Residue replacements in a nanobody against an Ignavibacteria four-helix bundle protein

The nanobody covers one side of a helix, the asparagine-rich loop that follows it, and a neighbouring loop and helix start on its target, a four-helix bundle protein from Ignavibacteria.

Target sequence: MDKQQLLNRTKIFALEIINFVSLLPNNNVGNIISRQILKSGTSIGANYRAACRAKSKDDFRYKIKIVEEEADETLYWLQLIFESKILTDVLVEKLIKEADELTAIFTSISKTSRNS

Starting nanobody: QVQLQESGGGLVAAGGSLRLSCAASGNISSIAMTGWYRQAPGKERELVASIFKTGYTYYADSVKGRFTISRDNAKNTVYLAMASLKPEDTAVYYCAAYIRPTGDNYRLSGDSGLYWGQGTQVTVSS

In silico complex, binder last:
Amino acid sequence: MDKQQLLNRTKIFALEIINFVSLLPNNNVGNIISRQILKSGTSIGANYRAACRAKSKDDFRYKIKIVEEEADETLYWLQLIFESKILTDVLVEKLIKEADELTAIFTSISKTSRNS
Amino acid sequence: QVQLQESGGGLVAAGGSLRLSCAASGNISSIAMTGWYRQAPGKERELVASIFKTGYTYYADSVKGRFTISRDNAKNTVYLAMASLKPEDTAVYYCAAYIRPTGDNYRLSGDSGLYWGQGTQVTVSS
Repeated sequence: MDKQQLLNRTKIFALEIINFVSLLPNNNVGNIISRQILKSGTSIGANYRAACRAKSKDDFRYKIKIVEEEADETLYWLQLIFESKILTDVLVEKLIKEADELTAIFTSISKTSRNS
Repeated sequence: QVQLQESGGGLVAAGGSLRLSCAASGNISSIAMTGWYRQAPGKERELVASIFKTGYTYYADSVKGRFTISRDNAKNTVYLAMASLKPEDTAVYYCAAYIRPTGDNYRLSGDSGLYWGQGTQVTVSS
């Protein structure tokens, strides 16, 4: 997967998260989780974009670590939503799978950047 | 409470087209998302396409470029235009409307806020 493909994939994921939060319950739990996942889910692409513009290898490694953390946090929120039965629709399962794949991708990029 | 009525299913040759309709009645102003799902014999139900109240649309990879979901707000109807149909599209197609839960009114039966139609059969012959 090249850089431009991953930039696009993370943007698409952010758009999916933006629309997904509109399905969470309109109550304290739903509103709190919506805020958290909206922030972490959209930050994946935003920080990857910043990593692609890094001025040094150290700057790149630092920013990629942030992307990895945001992806993993987003995966966690989605798993909580599903496992708590707040929302168990097939759409949530698809988002969990994508968040897990993004986490794995950025973990691999982070490891590779440390070895170079 | 929301009631959904699907129509437009039938038998069609491979490469053909159909348009499914999902007419909604009742508390329709509360619908946050309407989706089309399908279930083939021996398979799990899968999401095919959905349309959000905002107009955002989602498509499963297997139908991208062939299916189009749309909404007519004047008729309270969501459509699924299916083109370039393949035998593997053969399934019962269900319309579902999602209503956001509010307050502490969670359903104890494990209901996810989805209201389902009765389904319409689509059969694509080779």

All structures and outcomes described here are computed predictions, with no experimental measurement behind them. Numbering is sequential along each chain rather than by an antibody scheme. Each variant is made from and compared with the current lead, initially the starting nanobody.

1. M33Y/F52H/Y106N/L114H alters binder Met33 and Phe52, which share target Leu23, along with Tyr106, against target Pro25 and Asn27, and Leu114, against target Asp89. Predicted binding is greatly reduced, and no reliable complex emerges. More polar side chains may suit the leucine and proline surfaces poorly.

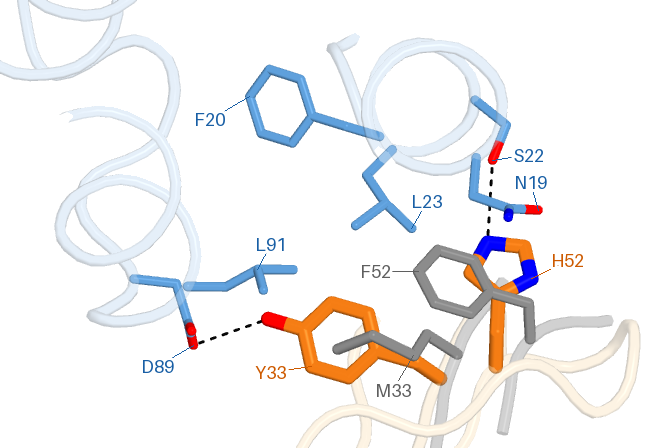
F52H and M33Y near target Asn19, Phe20 and Leu23, with old side chains gray, new ones orange and target residues blue. Here and below, any dashes link polar atoms that lie close in one sampled model; a bond that most other predictions lack is treated as absent in the text.

2. In F52E/Y98A/R100K/G103S, the original Phe52 and Tyr98 both contact target Leu23, while Arg100 and Gly103 hydrogen-bond to the target's Leu24 backbone and Asn27, respectively. Predicted affinity decreases sharply. The nanobody cannot be placed with confidence, possibly because glutamate and alanine remove hydrophobic cover from Leu23.

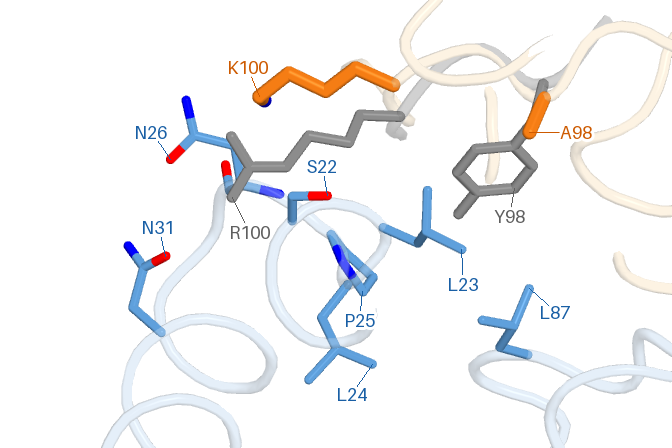
R100K and Y98A, overlaid on the lead's pose, near target Leu23, Leu24 and Leu87.

3. Y56L/R100H/P101W/T102H replaces Tyr56, which rests on target Asn19, and three CDR3 residues along target Leu24 to Asn26. The variant is predicted to bind much more weakly, with no dependable pose. Losing arginine's reach and proline's rigidity could disturb the fit between the loops.

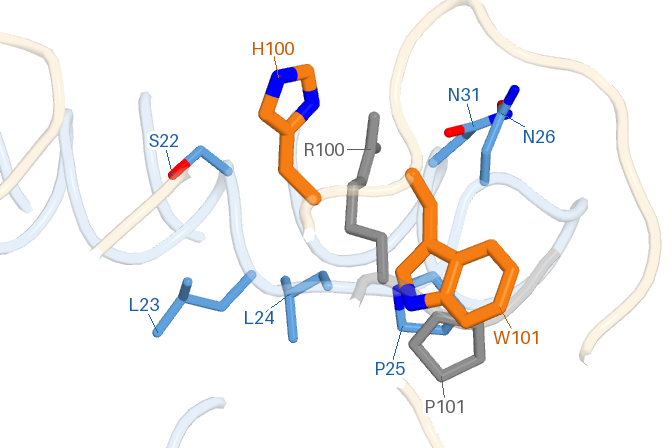
R100H and P101W beside target Leu24, Pro25 and Asn26.

4. F52T/Y58W/P101L changes Phe52 at target Asn19 and Leu23, Tyr58 at target Lys94, and Pro101 at target Pro25 and Asn26. Computed binding goes down steeply. The new contacts are uncertain, although threonine may be too small to stand in for the phenyl ring.

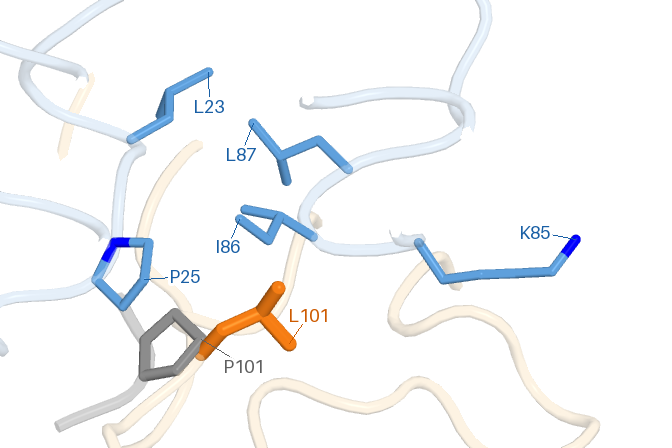
P101L near target Leu23, Pro25 and Ile86.

5. D104Y/R107T/L108V involves three CDR3 residues that have no consistent contact with the target. Predicted binding is improved, and the variant becomes the current lead. Tyr104 lies against target Asn27 and Val29 and hydrogen-bonds to the Asn28 backbone, while binder Leu47 gains contact with target Val90. Thr107 and Val108 make no lasting contacts, so the tyrosine is a plausible contributor, though its effect is not isolated.

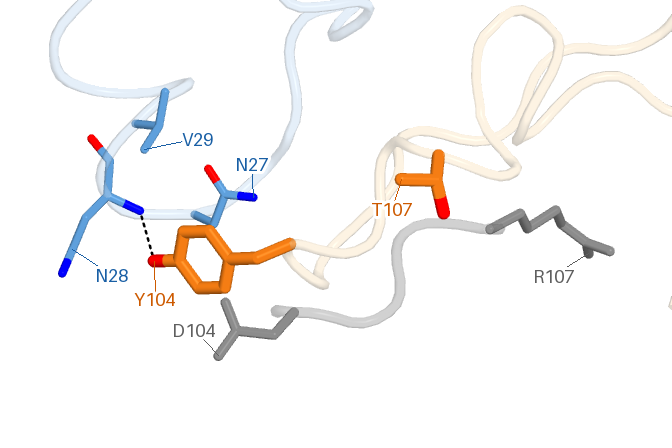
D104Y and R107T with target Asn27, Asn28 and Val29.

6. K53A/Y58I/Y98H/N105S replaces Tyr58, on target Lys94, Tyr98, on target Leu23 and Leu87, and two residues without regular contacts. Predicted affinity increases greatly, and all four replacements are carried forward. Ile58 reaches target Glu16, Leu91 and Lys94, and the Ser105 backbone bonds to target Asn27. His98 retains only the packing against Leu23, and a few contacts elsewhere come and go. Branched isoleucine may fit between the two target helices better than a flat ring.

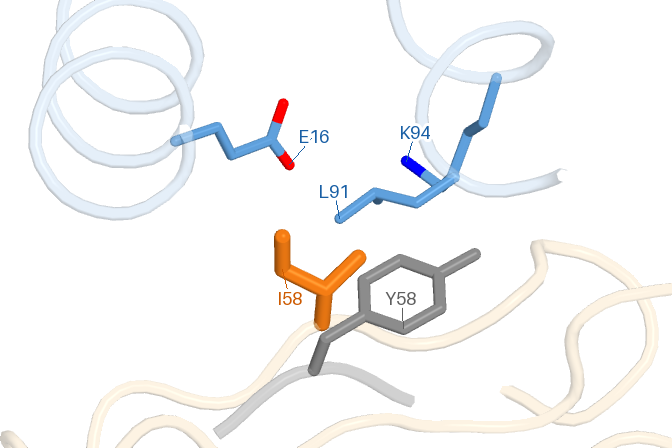
Y58I among target Glu16, Leu91 and Lys94.

7. F52W/T102S/G110K/D111V changes Phe52, now on target Asn19, Phe20 and Leu23, and Thr102, on target Asn26, plus Gly110 and Asp111, which bond to target Ile86 and Thr88. The variant is predicted to bind far more weakly. Trp52 adds target Leu91, but binder Met33 and Ile58 lose packing, and the hydrogen bonds at 110 and 111 vanish. The larger ring may crowd its neighbours while CDR3 loses an anchor.

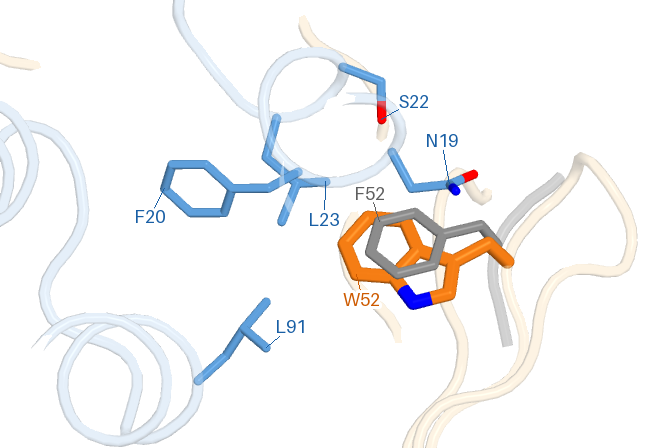
F52W against target Asn19, Phe20, Leu23 and Leu91.

8. F52Y/R100H/G110S affects Phe52 on the target helix, Arg100 at target Ser22 and Asn26, and Gly110 at target Ile86. Predicted binding is strongly reduced. Tyr52 keeps the same partners and His100 bonds to the Ser22 backbone, but binder positions 101 and 110 lose their backbone bonds to Asn26 and Ile86. The cost may therefore lie in CDR3.

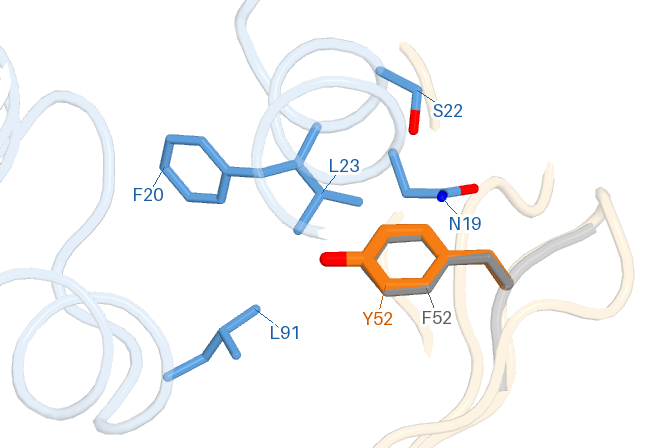
F52Y beside target Asn19, Phe20 and Leu23.

9. F52W/H98R/S105D/V108L replaces two residues touching target Leu23, Phe52 and His98, and two whose backbones bond to target Asn27. Computed binding goes down markedly, leaving no well-defined complex. Extra bulk and a charge beside Leu23 are possible causes.

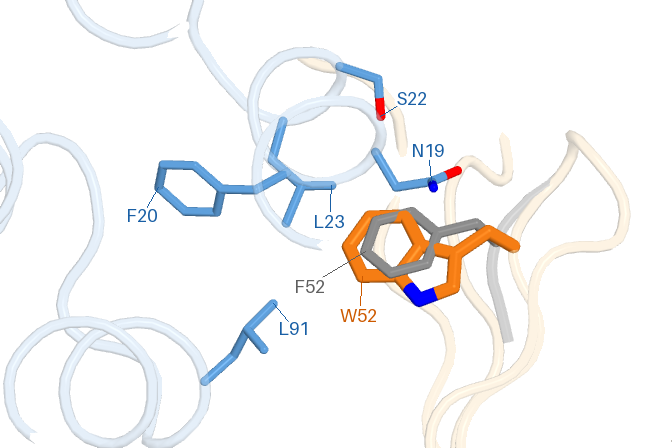
F52W near target Phe20, Leu23 and Leu91.

10. In F52L/P101Y/G110A, the outgoing Phe52 covers target Asn19, Phe20 and Leu23, while Pro101 and Gly110 pair with the target backbone at Asn26 and Ile86. Predicted affinity decreases substantially. Without a trustworthy pose, the loss cannot be traced to particular contacts.

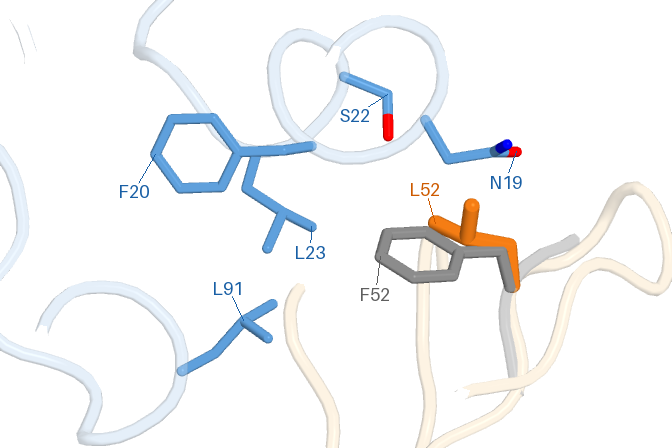
F52L, overlaid on the lead's pose, with target Asn19, Phe20 and Leu23.

11. F52L/T102P/G103F combines the same Phe52 replacement with changes to Thr102, on target Asn26, and Gly103, which grazes target Asn26 and Asn27. This variant is predicted to bind much more weakly, and its placement is unresolved. Leucine may cover the helix less well, or the other replacements may restrict the CDR3 turn.

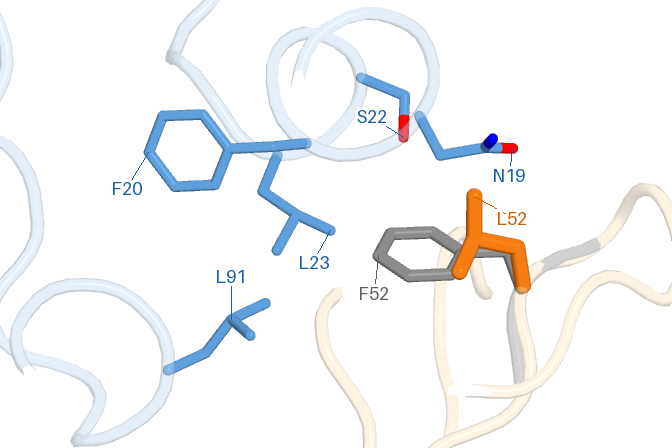
F52L, superimposed on the lead's pose, near target Phe20, Leu23 and Leu91.

12. T54I/Y56N/L114Q alters Thr54, hydrogen-bonded to target Asn19, Tyr56, lying across target Leu15, Glu16 and Asn19, and Leu114, marginally touching target Asp89. Predicted binding is greatly reduced, with no convincing pose. Isoleucine lacks threonine's hydroxyl and asparagine lacks tyrosine's broad face, which probably loosens the hold around Asn19.

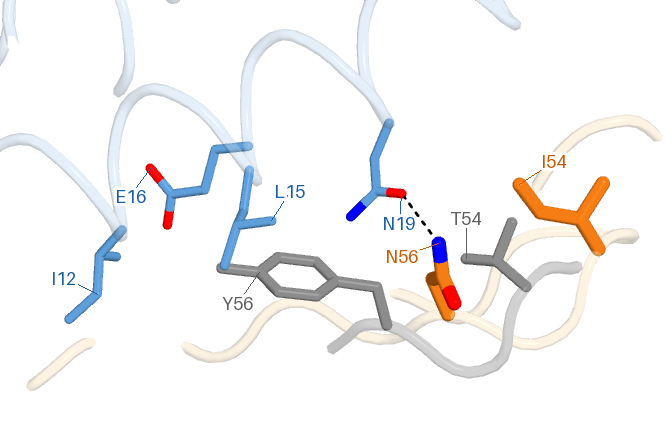
Y56N and T54I near target Leu15, Glu16 and Asn19.

13. Y106F/G110A/G113Y changes Tyr106, on target Val29, Gly110, paired with the target Ile86 backbone, and Gly113, which has no regular partner. Computed binding goes up, making this the current lead. Ala110 keeps the backbone bond and adds packing against target Leu87, whereas neither new ring steadily touches the target. Binder Gly103 and Tyr104 gain contacts along target Asn26 to Asn28 as Pro101 loses its own. The added methyl group or a resettled CDR3 could account for the gain.

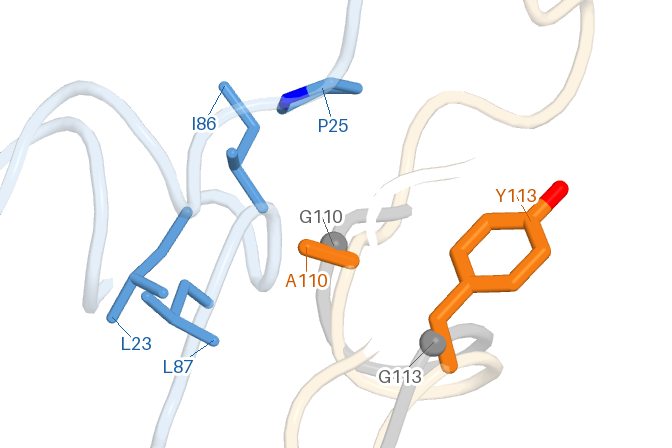
G110A and G113Y with target Pro25, Ile86 and Leu87.

14. T107A/S109T/L114Y replaces Thr107 and Ser109, which bond to target Asn27 and Lys85, and Leu114, at the edge of target Asp89. Predicted binding is essentially unchanged, and the current lead stays. Ala107 preserves its backbone bond, Thr109 trades a bond for packing on target Lys85 and Ile86, and Tyr114 engages target Leu87 and Asp89. Losses at binder Met33 and Ser105 may offset these additions.

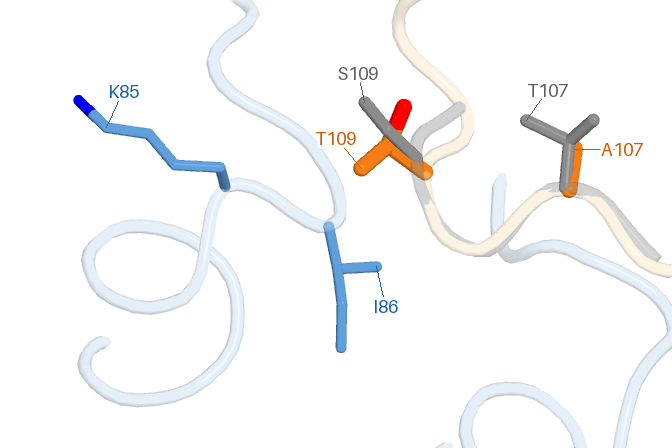
S109T and T107A with target Lys85 and Ile86.

15. G103E/Y104L/D111G alters two residues bound along target Asn26 to Asn28, together with Asp111, which contacts target Leu87 and hydrogen-bonds to Thr88. Predicted affinity decreases sharply. Glu103 only brushes the target, Leu104 rests on Asn26, and Gly111 pairs with the target Ile86 backbone. Binder Ser105 and Ser109 also lose their bonds, suggesting a looser grip on both target loops.

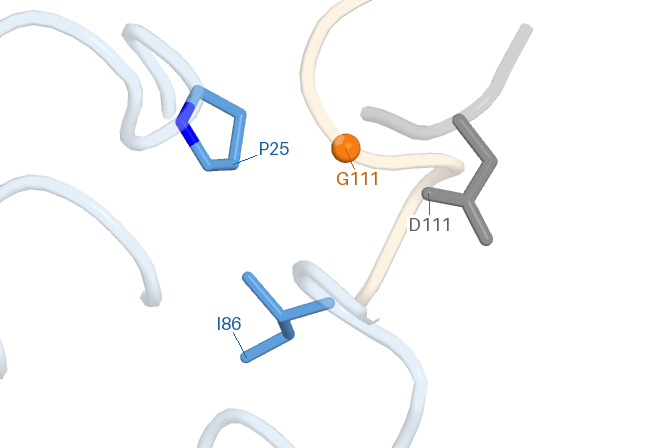
D111G near target Pro25 and Ile86, with the lead overlaid on the variant's pose.

16. M33I/R100Y/V108N changes Met33, on target Leu23 and Leu91, Arg100, bonded to the target backbone at Ser22 and Leu24, and the lightly engaged Val108. Computed binding goes down steeply, and no reliable pose is found. Tyrosine probably cannot reproduce arginine's bonds, and isoleucine may lack methionine's reach.

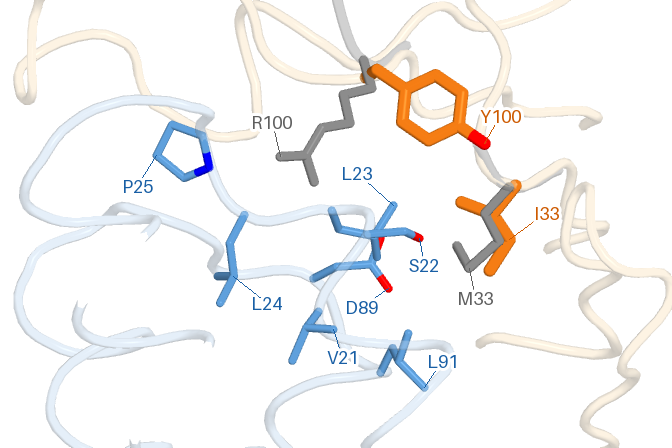
R100Y and M33I near target Ser22, Leu23, Leu24 and Leu91.

17. M33F/H98M/S105L replaces Met33 and His98, which share target Leu23, and Ser105, whose backbone bonds to target Asn26 and Asn27. The variant is predicted to bind more weakly. Phe33 and Met98 keep their predecessors' partners, but Leu105 exchanges its bonds for contact with target Val29. Binder Pro101 regains contacts while Ile58, Gly103 and Tyr104 lose some, consistent with a less favorable CDR3 arrangement.

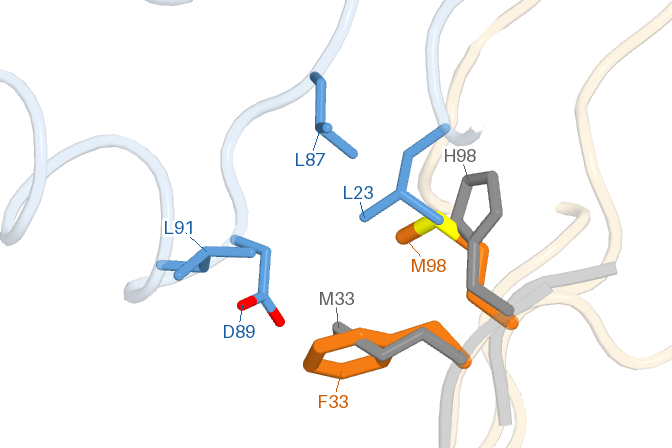
M33F and H98M around target Leu23, Leu87 and Leu91.

18. T54P/R100S/S109E changes three hydrogen-bonding side chains: Thr54 at target Asn19, Arg100 at target Ser22 and Leu24, and Ser109 at target Lys85. Predicted binding is severely reduced. The pose is uncertain, but proline and glutamate lack the hydroxyl donors, and serine is probably too short to substitute for arginine.

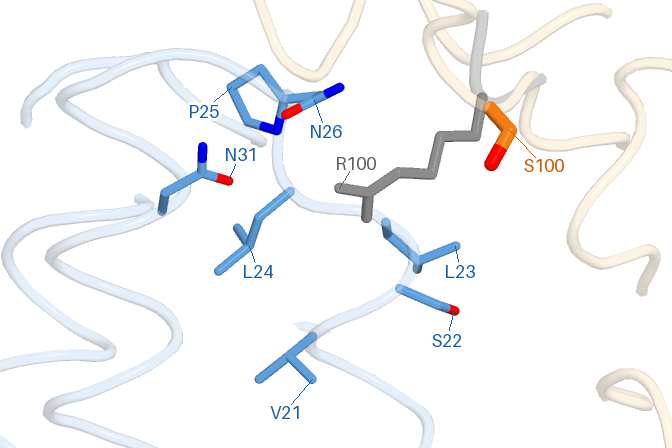
R100S, overlaid on the lead's pose, near target Ser22, Leu24 and Asn26.

Variant 13 is the best design overall and is predicted to bind much more tightly than the starting nanobody, with a confidently modelled interface. It carries K53A/Y58I/Y98H/D104Y/N105S/Y106F/R107T/L108V/G110A/G113Y.

Final nanobody: QVQLQESGGGLVAAGGSLRLSCAASGNISSIAMTGWYRQAPGKERELVASIFATGYTIYADSVKGRFTISRDNAKNTVYLAMASLKPEDTAVYYCAAHIRPTGYSFTVSADSYLYWGQGTQVTVSS

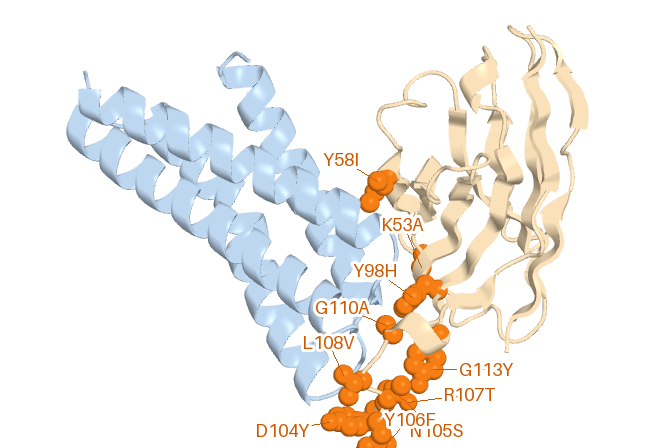
The final complex, with the target pale blue, the binder pale orange and side chains that differ from the start as orange spheres.

On the target's helices, the predictions favor closely fitted, mostly hydrophobic cover for Phe20, Leu23 and Leu91. The binder supplies this with flexible Met33, aromatic Phe52, branched Ile58 and compact His98. At the rim, binder Thr54 offers a hydroxyl and Tyr56 a ring to target Asn19, while framework Tyr37 bonds to target Asp89.

On the target's loops, the predictions favor hydrogen bonds, many involving backbone. Binder Arg100 provides a long donor for target Ser22 and Leu24, and Gly103, aromatic Tyr104, Ser105 and Thr107 follow target Asn26 to Asn28. Small binder Ser109 and Ala110, with the Asp111 carboxylate, hold target Lys85 to Thr88.

Because the replacements come in groups, these individual preferences remain inferences. Every variant replacing binder Phe52, Thr54, Tyr56, Arg100, Pro101 or Asp111 is predicted to bind far more weakly. The predictions thus favor keeping those residues, avoiding new charges beside target Leu23, and not giving up CDR3 hydrogen bonds merely to add packing.